The target was aminoglycoside phosphotransferase from Mycobacterium.

Target sequence: MGVLERADDLAVRVFWFLGDHWLGHRSPTDEEVGELRAAAFQFSEEEAHGYDPLVARACDMATAVLELLSPLRTPDSVAKLKDASDAYQQARLR

Starting antibody Fv, numbered sequentially along each chain: VH: QVKLVQSGAEVKKPGASVKVSCKASGYPFIRFAMAWVRQAPGQGLEWIGEILLRNLETNYAQKFQGRATMTADTSTSTVYMELSSLRSEDTAVYYCARSVTLNTPFDVWGQGTTVTVSS VL: DIQMTQSPSSLSASVGDRVTITCQASQDIRLQLNWYQQKPGKAPKLLIYYANNLQSGVPSRFSGSGSGTDYTFTISSLQPEDIATYYCQQTHSTPITFGGGTKVEIK

Predicted structure:
């Protein structure tokens, strides 16, 4: 499938992950976390060499996922991911 | 075509330092991290550390803390690893390897740089 | 530090055999386990990331599974070009650590 379809799929995964996490009452399973982590890693490494600004925003979102799901997580990591997801979605709509 | 090209082989005496370079091409250099891994003759893989290129944050294995120094020149997309106070057990092939960010798999590797430490 | 115990250290098998390599972490690494192939004189090559995801361009005879502390790498039908040393790697925490490697040879 095309790169933008894969970027949109990642954005949908991020949207639902943030929704579940922000509600605060359900911890994601290792499998759910692993699927999101793998999708973000795959997108980043496959699309890293593109110059398309929309693809670059999707790469920013993917990197924010990987950092949130790593020991590098900070109190701001969720907000950074949300901001990256919002930026991608706004750019995508134009 | 993502590519990592390392500097050539080095022969050093004990007590010297070595600085290995790793030039990246084919991707947005500052979006990624770079790891350094070494392999002594006939041995396994040993992580030295990694550098996150967007902010130059470094993280070293404790064994190398104080001896290894990683730096980067973003204008040339080149990462450097310097190892000081060399000993014979530092004889190894030194690899750079790209990762998306810290603590992610190493998806692209340099060709390796042989460093030989002998009296 | 997370210690990675890889077994066996070497094995010899015939073309077409199923090959299994195991890797045990000293603590739960939550699927953050990767597999590399290293052919003689070459740099390692990523085959499997995050336990069970096949890297692009890697033949489908390679697979990974496991969770928690116990992970398995499988070659479903060994080919002559699969002669290599295979390494597991955890990326759960620093320092990043590798298993001791498994040298695979053809009988």
């Amino acid at each position: 499938m095309g790169v933008l379809e894969r970027a949109d799929d990642l954005a949908v995964r991020v949207f639902w992950f943030l929704g579940d996490h922000w509600l605060g009452h359900r911890s994601p399973t290792d499998e759910e976390v692993g699927e999101l982590r793998a999708a973000a890693f795959q997108f980043s490494e496959e699309e890293a060499h593109g110059y398309d600004p929309l693809v670059a925003r999707a790469c920013d979102m993917a990197t924010a996922v990987l950092e949130l799901l790593s020991p590098l997580r900070t109190p701001d990591s969720v907000a950074k991911l949300k901001d990256a997801s919002d930026a991608y979605q706004q750019a995508r709509l134009r | 075509q993502v590519k990592l090209v390392q500097s050539g082989a080095e022969v050093k005496k004990p007590g010297a330092s070595v600085k290995v370079s790793c030039k990246a091409s084919g991707y947005p250099f500052i979006r990624f991290a770079m790891a350094w891994v070494r392999q002594a003759p006939g041995q396994g893989l040993e992580w030295i550390g990694e550098i996150l290129l967007r902010n130059l944050e470094t993280n070293y294995a404790q064994k190398f803390q104080g001896r290894a120094t990683m730096t980067a020149d973003t204008s040339t997309s080149t990462v450097y690893m310097e190892l000081s106070s060399l000993r014979s057990e530092d004889t190894a092939v030194y690899y750079c390897a790209r990762s998306v960010t810290l603590n992610t798999p190493f998806d692209v590797w340099g060709q390796g740089t042989t460093v030989t430490v002998s009296s | 530090d997370i210690q990675m115990t890889q077994s066996p250290s070497s094995l010899s098998a015939s073309v077409g055999d199923r090959v299994t390599i195991t890797c045990q972490a000293s603590q739960d690494i939550r699927l953050q386990l990767n597999w590399y192939q290293q052919k003689p004189g070459k740099a390692p090559k990523l085959l499997i990331y995050y336990a069970n995801n096949l890297q692009s361009g890697v033949p489908s005879r390679f697979s990974g599974s496991g969770s928690g502390t116990d992970y398995t790498f499988t070659i479903s039908s060994l080919q002559p070009e699969d002669i290599a040393t295979y390494y597991c790697q955890q990326t759960h925490s620093t320092p990043i650590t590798f298993g001791g490697g498994t040298k695979v040879e053809i009988k």

All structures and outcomes here were predicted by computation, and none was measured in the lab.

The first trial combined heavy R31I and P105V, and it underperformed the starting design badly in silico. Heavy Arg31 had formed a salt bridge with target Asp60, and heavy Pro105 had rested against target Phe41. The variant could not be placed reliably on the target, so either the lost charge or the lost proline may have been responsible. The starting design remained the template.

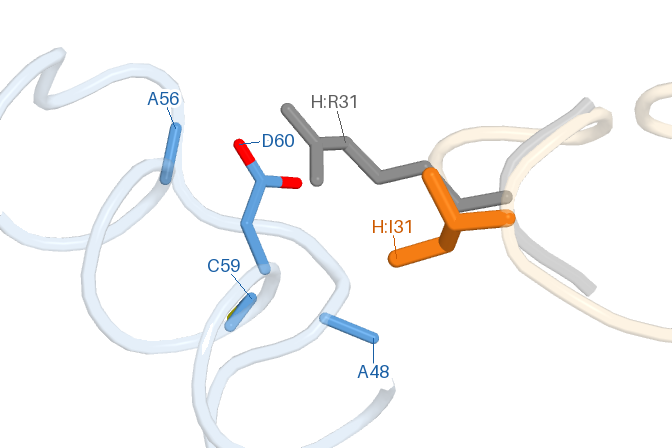
Heavy R31I laid onto the template's pose near target Cys59 and Asp60, with the old side chain gray, the new one orange and target residues blue. Throughout, dashed lines are the polar contacts of just the one model drawn; the description keeps to bonds found in a majority of the models.

Light Y49M with Y50I was expected to hurt. Both tyrosines had lain against target Ala38 and Phe41, with light Tyr50 also reaching target Arg37. Light Met49 kept its predecessor's partners and added target Gln42, while light Ile50 traded target Phe41 for Gly34. The aliphatic pair may have covered this helix less well, though neither mutation was tested alone.

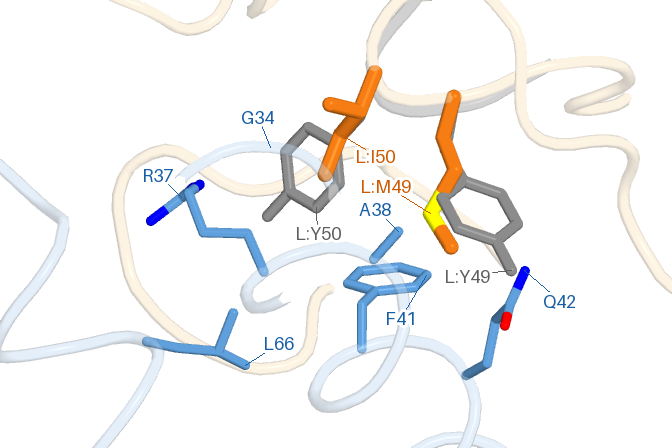
Light Y49M and Y50I beside target Gly34, Arg37, Ala38, Phe41 and Gln42.

Heavy L56G made little difference in silico and was not kept. Neither leucine nor glycine at this CDR-H2 position held a lasting contact with the target.

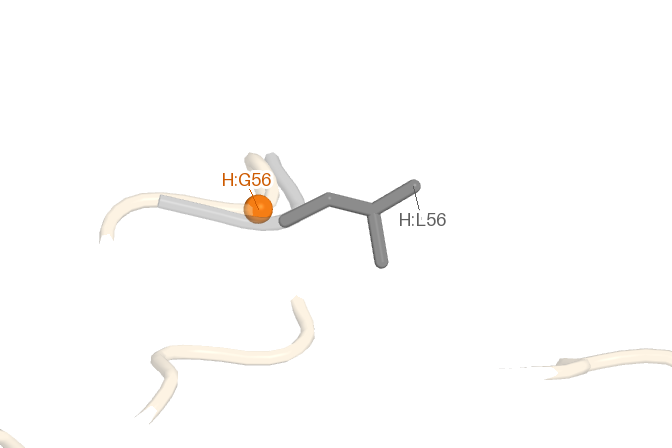
Heavy L56G, with no target residue near enough to draw.

Together, heavy T101K and T104W were expected to hurt severely. In CDR-H3, Thr101 had touched target Leu66 and hydrogen-bonded to target Glu67, while Thr104 had sat against target Phe41 and Leu66. No dependable pose emerged for the variant. Lysine can pair with glutamate, but these larger side chains may not have fitted where the threonines did.

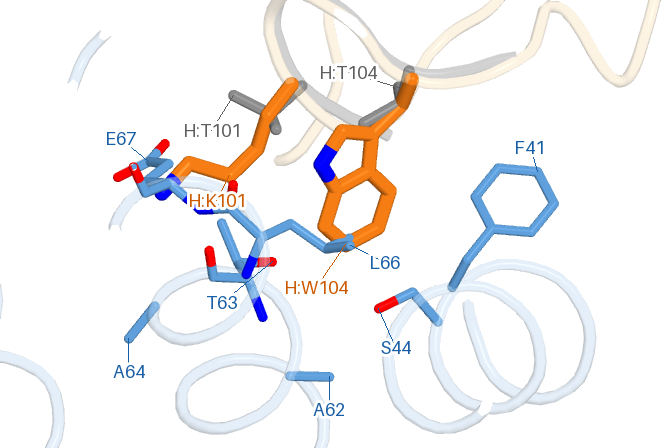
Heavy T101K and T104W superimposed on the template's pose near target Phe41, Leu66 and Glu67.

On its own, light Y50K underperformed by a wide margin in silico. The tyrosine had covered target Arg37, Ala38 and Phe41, whereas the variant's placement was uncertain. Replacing a broad ring with a positive charge beside target Arg37 probably cost packing and added repulsion.

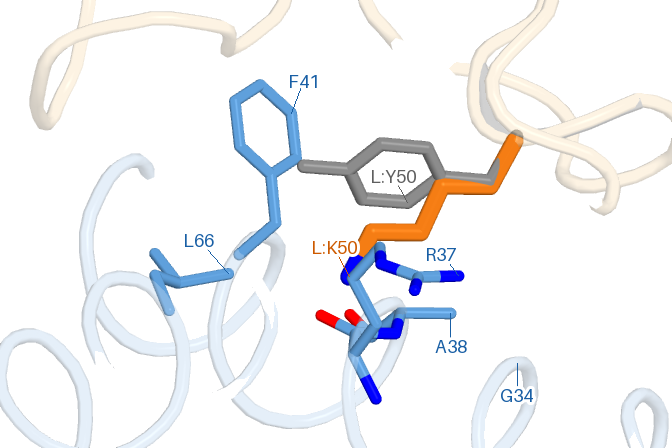
Light Y50K laid onto the template's pose near target Arg37, Ala38 and Phe41.

The next trial paired heavy R31N with P105I and was expected to hurt greatly. Asparagine could not reproduce the salt bridge to target Asp60, and isoleucine lacked the backbone constraint of the proline next to target Phe41. With no trustworthy pose and both positions changed again, the cause stayed unresolved.

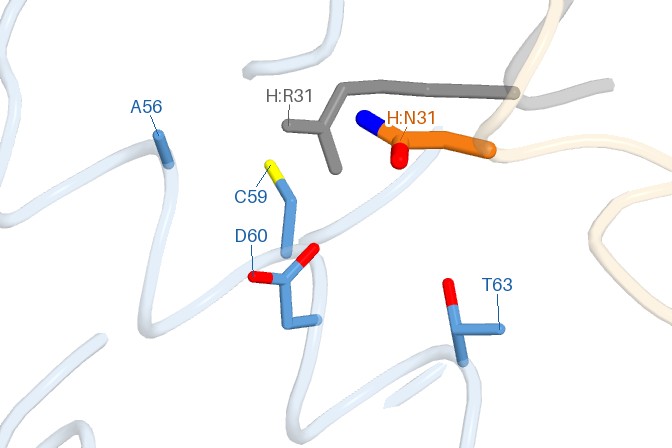
Heavy R31N near target Ala56, Cys59, Asp60 and Thr63.

Heavy R54N plus T101D underperformed in silico. Both original residues had engaged target Glu67, the arginine by a salt bridge and the threonine by a hydrogen bond. Heavy Asn54 found no regular partner, heavy Asp101 only grazed target Thr63, and heavy Val100 exchanged target Leu66 for Glu45. Removing a positive charge and adding a negative one likely suited this acidic patch poorly.

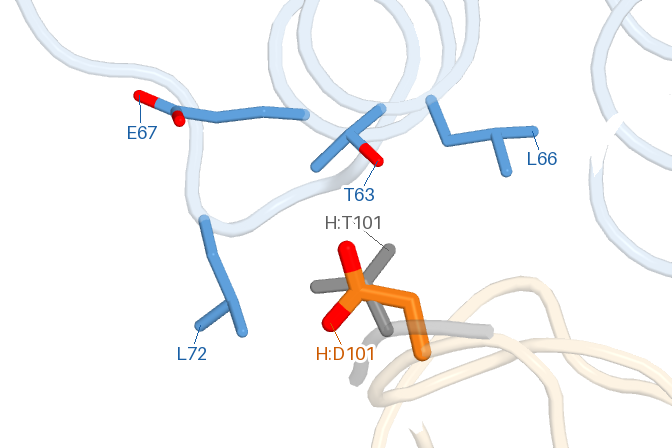
Heavy T101D among target Thr63, Leu66, Glu67 and Leu72.

Heavy P28F with light T91D was expected to help, and the variant became the template. Heavy Pro28 had leaned on target Ala48. The phenylalanine lay against target Tyr51 and made a main-chain hydrogen bond with the Ala48 backbone. Heavy Tyr27 also gained contact with target Ala48, and heavy Asp107 with target Phe41. Light position 91 had no persistent contact before or after, but the trial could not separate the two mutations.

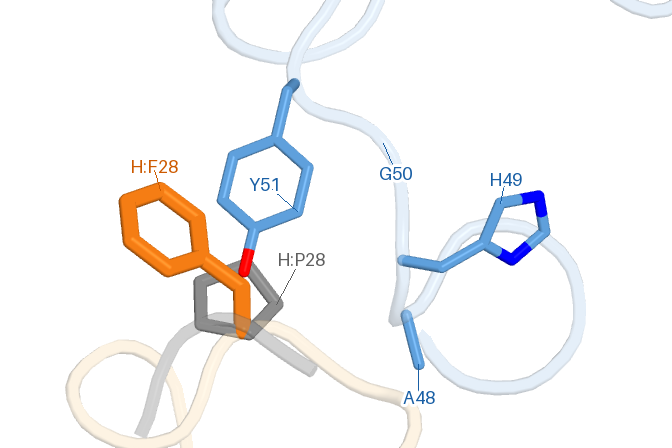
Heavy P28F beside target Ala48, His49, Gly50 and Tyr51.

Combining light Q55H with the reversion D91T left performance about level in silico, so the template stood. Light His55 kept the glutamine's hydrogen bond to target Glu45 and also pressed against that residue. Light Thr91 did not engage the target, and the result suggested that the aspartate was dispensable.

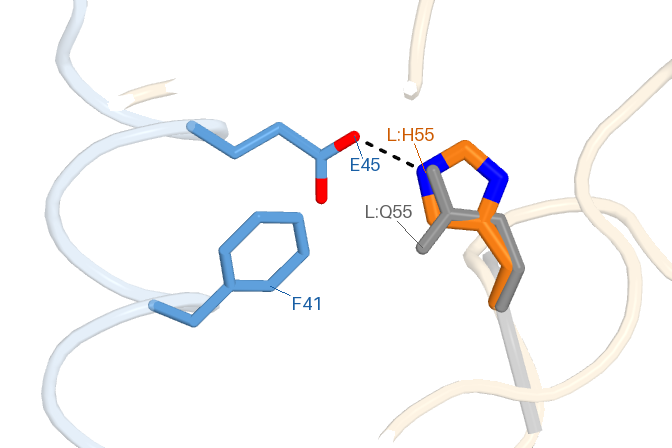
Light Q55H near target Phe41 and Glu45.

In silico, heavy Y27L underperformed the template. The tyrosine had contacted target Ala48, whereas the leucine met target Tyr51. Heavy Phe28 lost its backbone bond to Ala48 and touched target His49, while heavy Arg31 left target Cys59 and bonded to the Ala48 backbone. This mix of gains and losses did not clearly explain the decline.

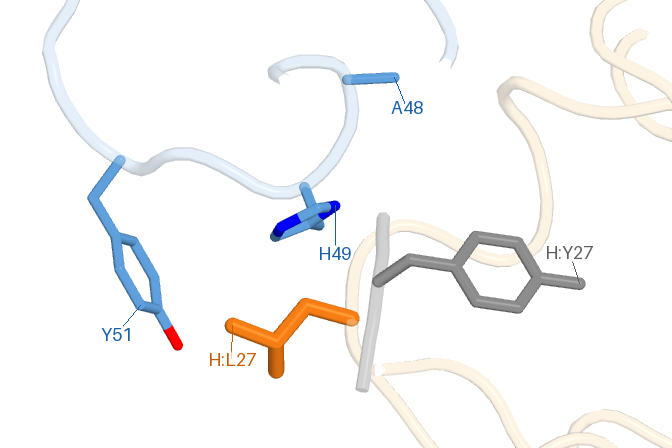
Heavy Y27L beside target Ala48, His49 and Tyr51.

Heavy D107Y outperformed the template in silico and was carried forward. The aspartate had touched target Phe41 and Glu45, putting two negative charges close together. Tyrosine kept the Glu45 contact, and heavy Arg98 now formed a salt bridge to that glutamate, although light Gln55 lost its hydrogen bond there. Relief of charge repulsion was the likeliest explanation.

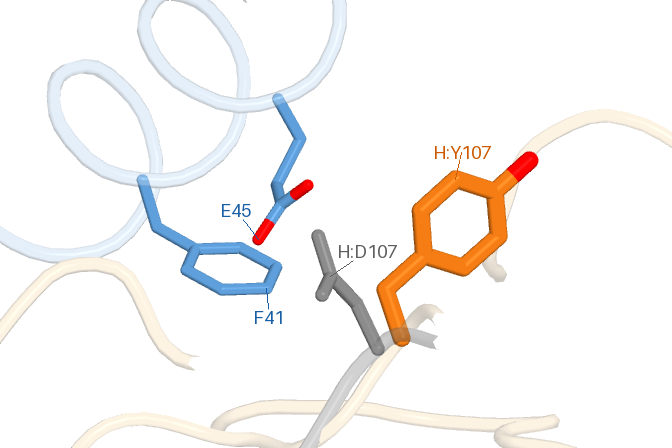
Heavy D107Y next to target Phe41 and Glu45.

The pairing of light Y49L and P95S was expected to help, and both entered the template. Light Leu49 retained the tyrosine's contacts with target Ala38 and Phe41 and added Gln42. Around it, light Tyr50 shifted from target Phe41 to Gly34, light Asn53 reached target Ala38, and heavy Tyr107 met target Phe41. The smaller leucine may have let its neighbours settle along the helix. Light position 95 showed no stable target contact either way, but an indirect contribution remained possible.

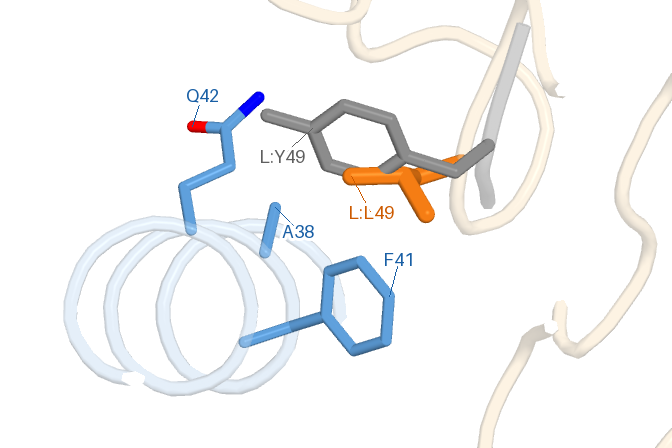
Light Y49L against target Ala38, Phe41 and Gln42.

The reversion heavy F28P was expected neither to help nor to hurt, and was not adopted. Proline gave up the backbone hydrogen bond but touched both target Ala48 and Tyr51. Phenylalanine was therefore unnecessary in this template, which cautioned against crediting it alone for the earlier gain.

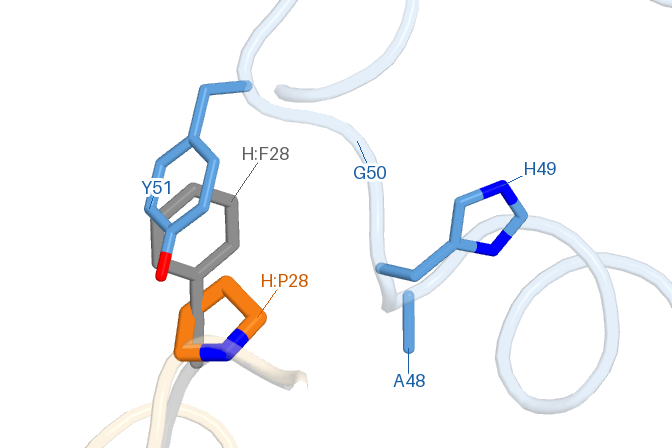
Heavy F28P beside target Ala48, His49, Gly50 and Tyr51.

With heavy F32L and P105I, the design underperformed sharply in silico. Heavy Phe32 had rested on target Ser44 and Ala48, which leucine only brushed. Heavy Ile105 still met target Phe41, but heavy Thr101 lost target Glu67 and heavy Asn103 lost target Pro71. A new salt bridge between light Asp91 and target Arg37 did not compensate. The losses along CDR-H3 suggested that the proline had supported the loop's shape.

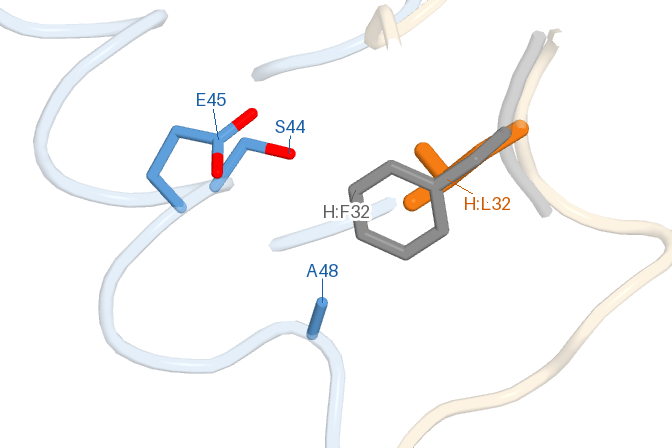
Heavy F32L near target Ser44, Glu45 and Ala48.

Heavy F32V alone roughly matched the template in silico and was set aside. Valine lost the ring's contacts with target Ser44 and Ala48, and heavy Tyr27 and Phe28 also let go of Ala48, while light Gln55 regained its bond to target Glu45. This tolerance pointed toward P105I as the problem in the preceding trial, without proving it.

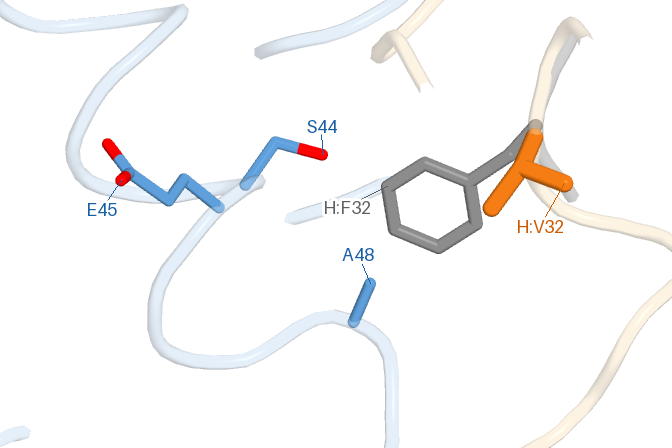
Heavy F32V near target Ser44, Glu45 and Ala48.

Heavy Y107A with light R30K came out about even in silico, leaving the template unchanged. Light Lys30 stayed against target Asp30 without the arginine's salt bridge. Heavy Ala107 still touched target Phe41 and Glu45, supporting the inference that removing the aspartate had mattered more than adding a ring.

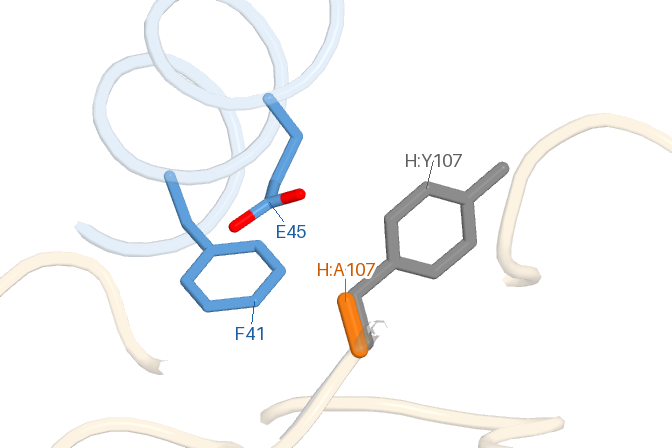
Heavy Y107A next to target Phe41 and Glu45.

The best design carried heavy P28F and D107Y with light Y49L, T91D and P95S. It far outperformed the start in silico, and its interface was predicted with confidence.

Final sequence: VH: QVKLVQSGAEVKKPGASVKVSCKASGYFFIRFAMAWVRQAPGQGLEWIGEILLRNLETNYAQKFQGRATMTADTSTSTVYMELSSLRSEDTAVYYCARSVTLNTPFYVWGQGTTVTVSS VL: DIQMTQSPSSLSASVGDRVTITCQASQDIRLQLNWYQQKPGKAPKLLILYANNLQSGVPSRFSGSGSGTDYTFTISSLQPEDIATYYCQQDHSTSITFGGGTKVEIK

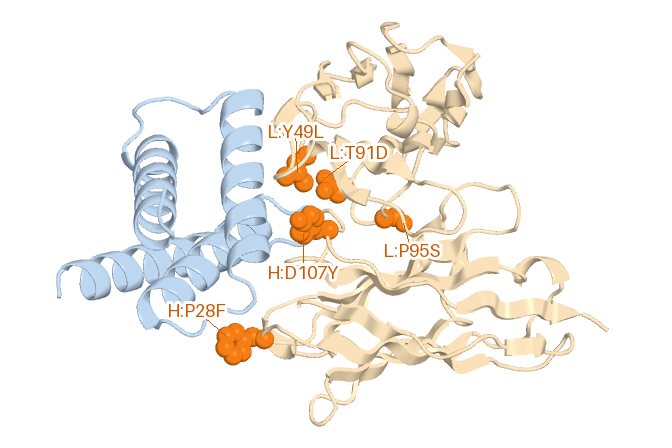
The whole final complex, with the target pale blue, the binder pale orange and side chains that differ from the start shown as orange spheres.

Overall, the predictions favored a binder that covered target Phe41 and Leu66 with compact, uncharged side chains, centred on heavy Val100, Thr101, Thr104 and Pro105. Along the target helix from Gly34 to Gln42, they favored leucine at light 49 beside tyrosine at light 50. The target's acidic residues were best met by positive or neutral partners: heavy Arg54 and Thr101 at Glu67, and heavy Arg98 with an uncharged heavy 107 at Glu45. Heavy 27 did better as tyrosine than as leucine, whereas heavy 28 and 32 did not need aromatic rings.

The predictions argued against acidic side chains facing target Glu45 or Glu67, and against lysine at light 50. They also disfavored enlarging heavy Thr101 and Thr104 together or replacing heavy Pro105, although the proline was only ever changed alongside heavy Arg31 or Phe32.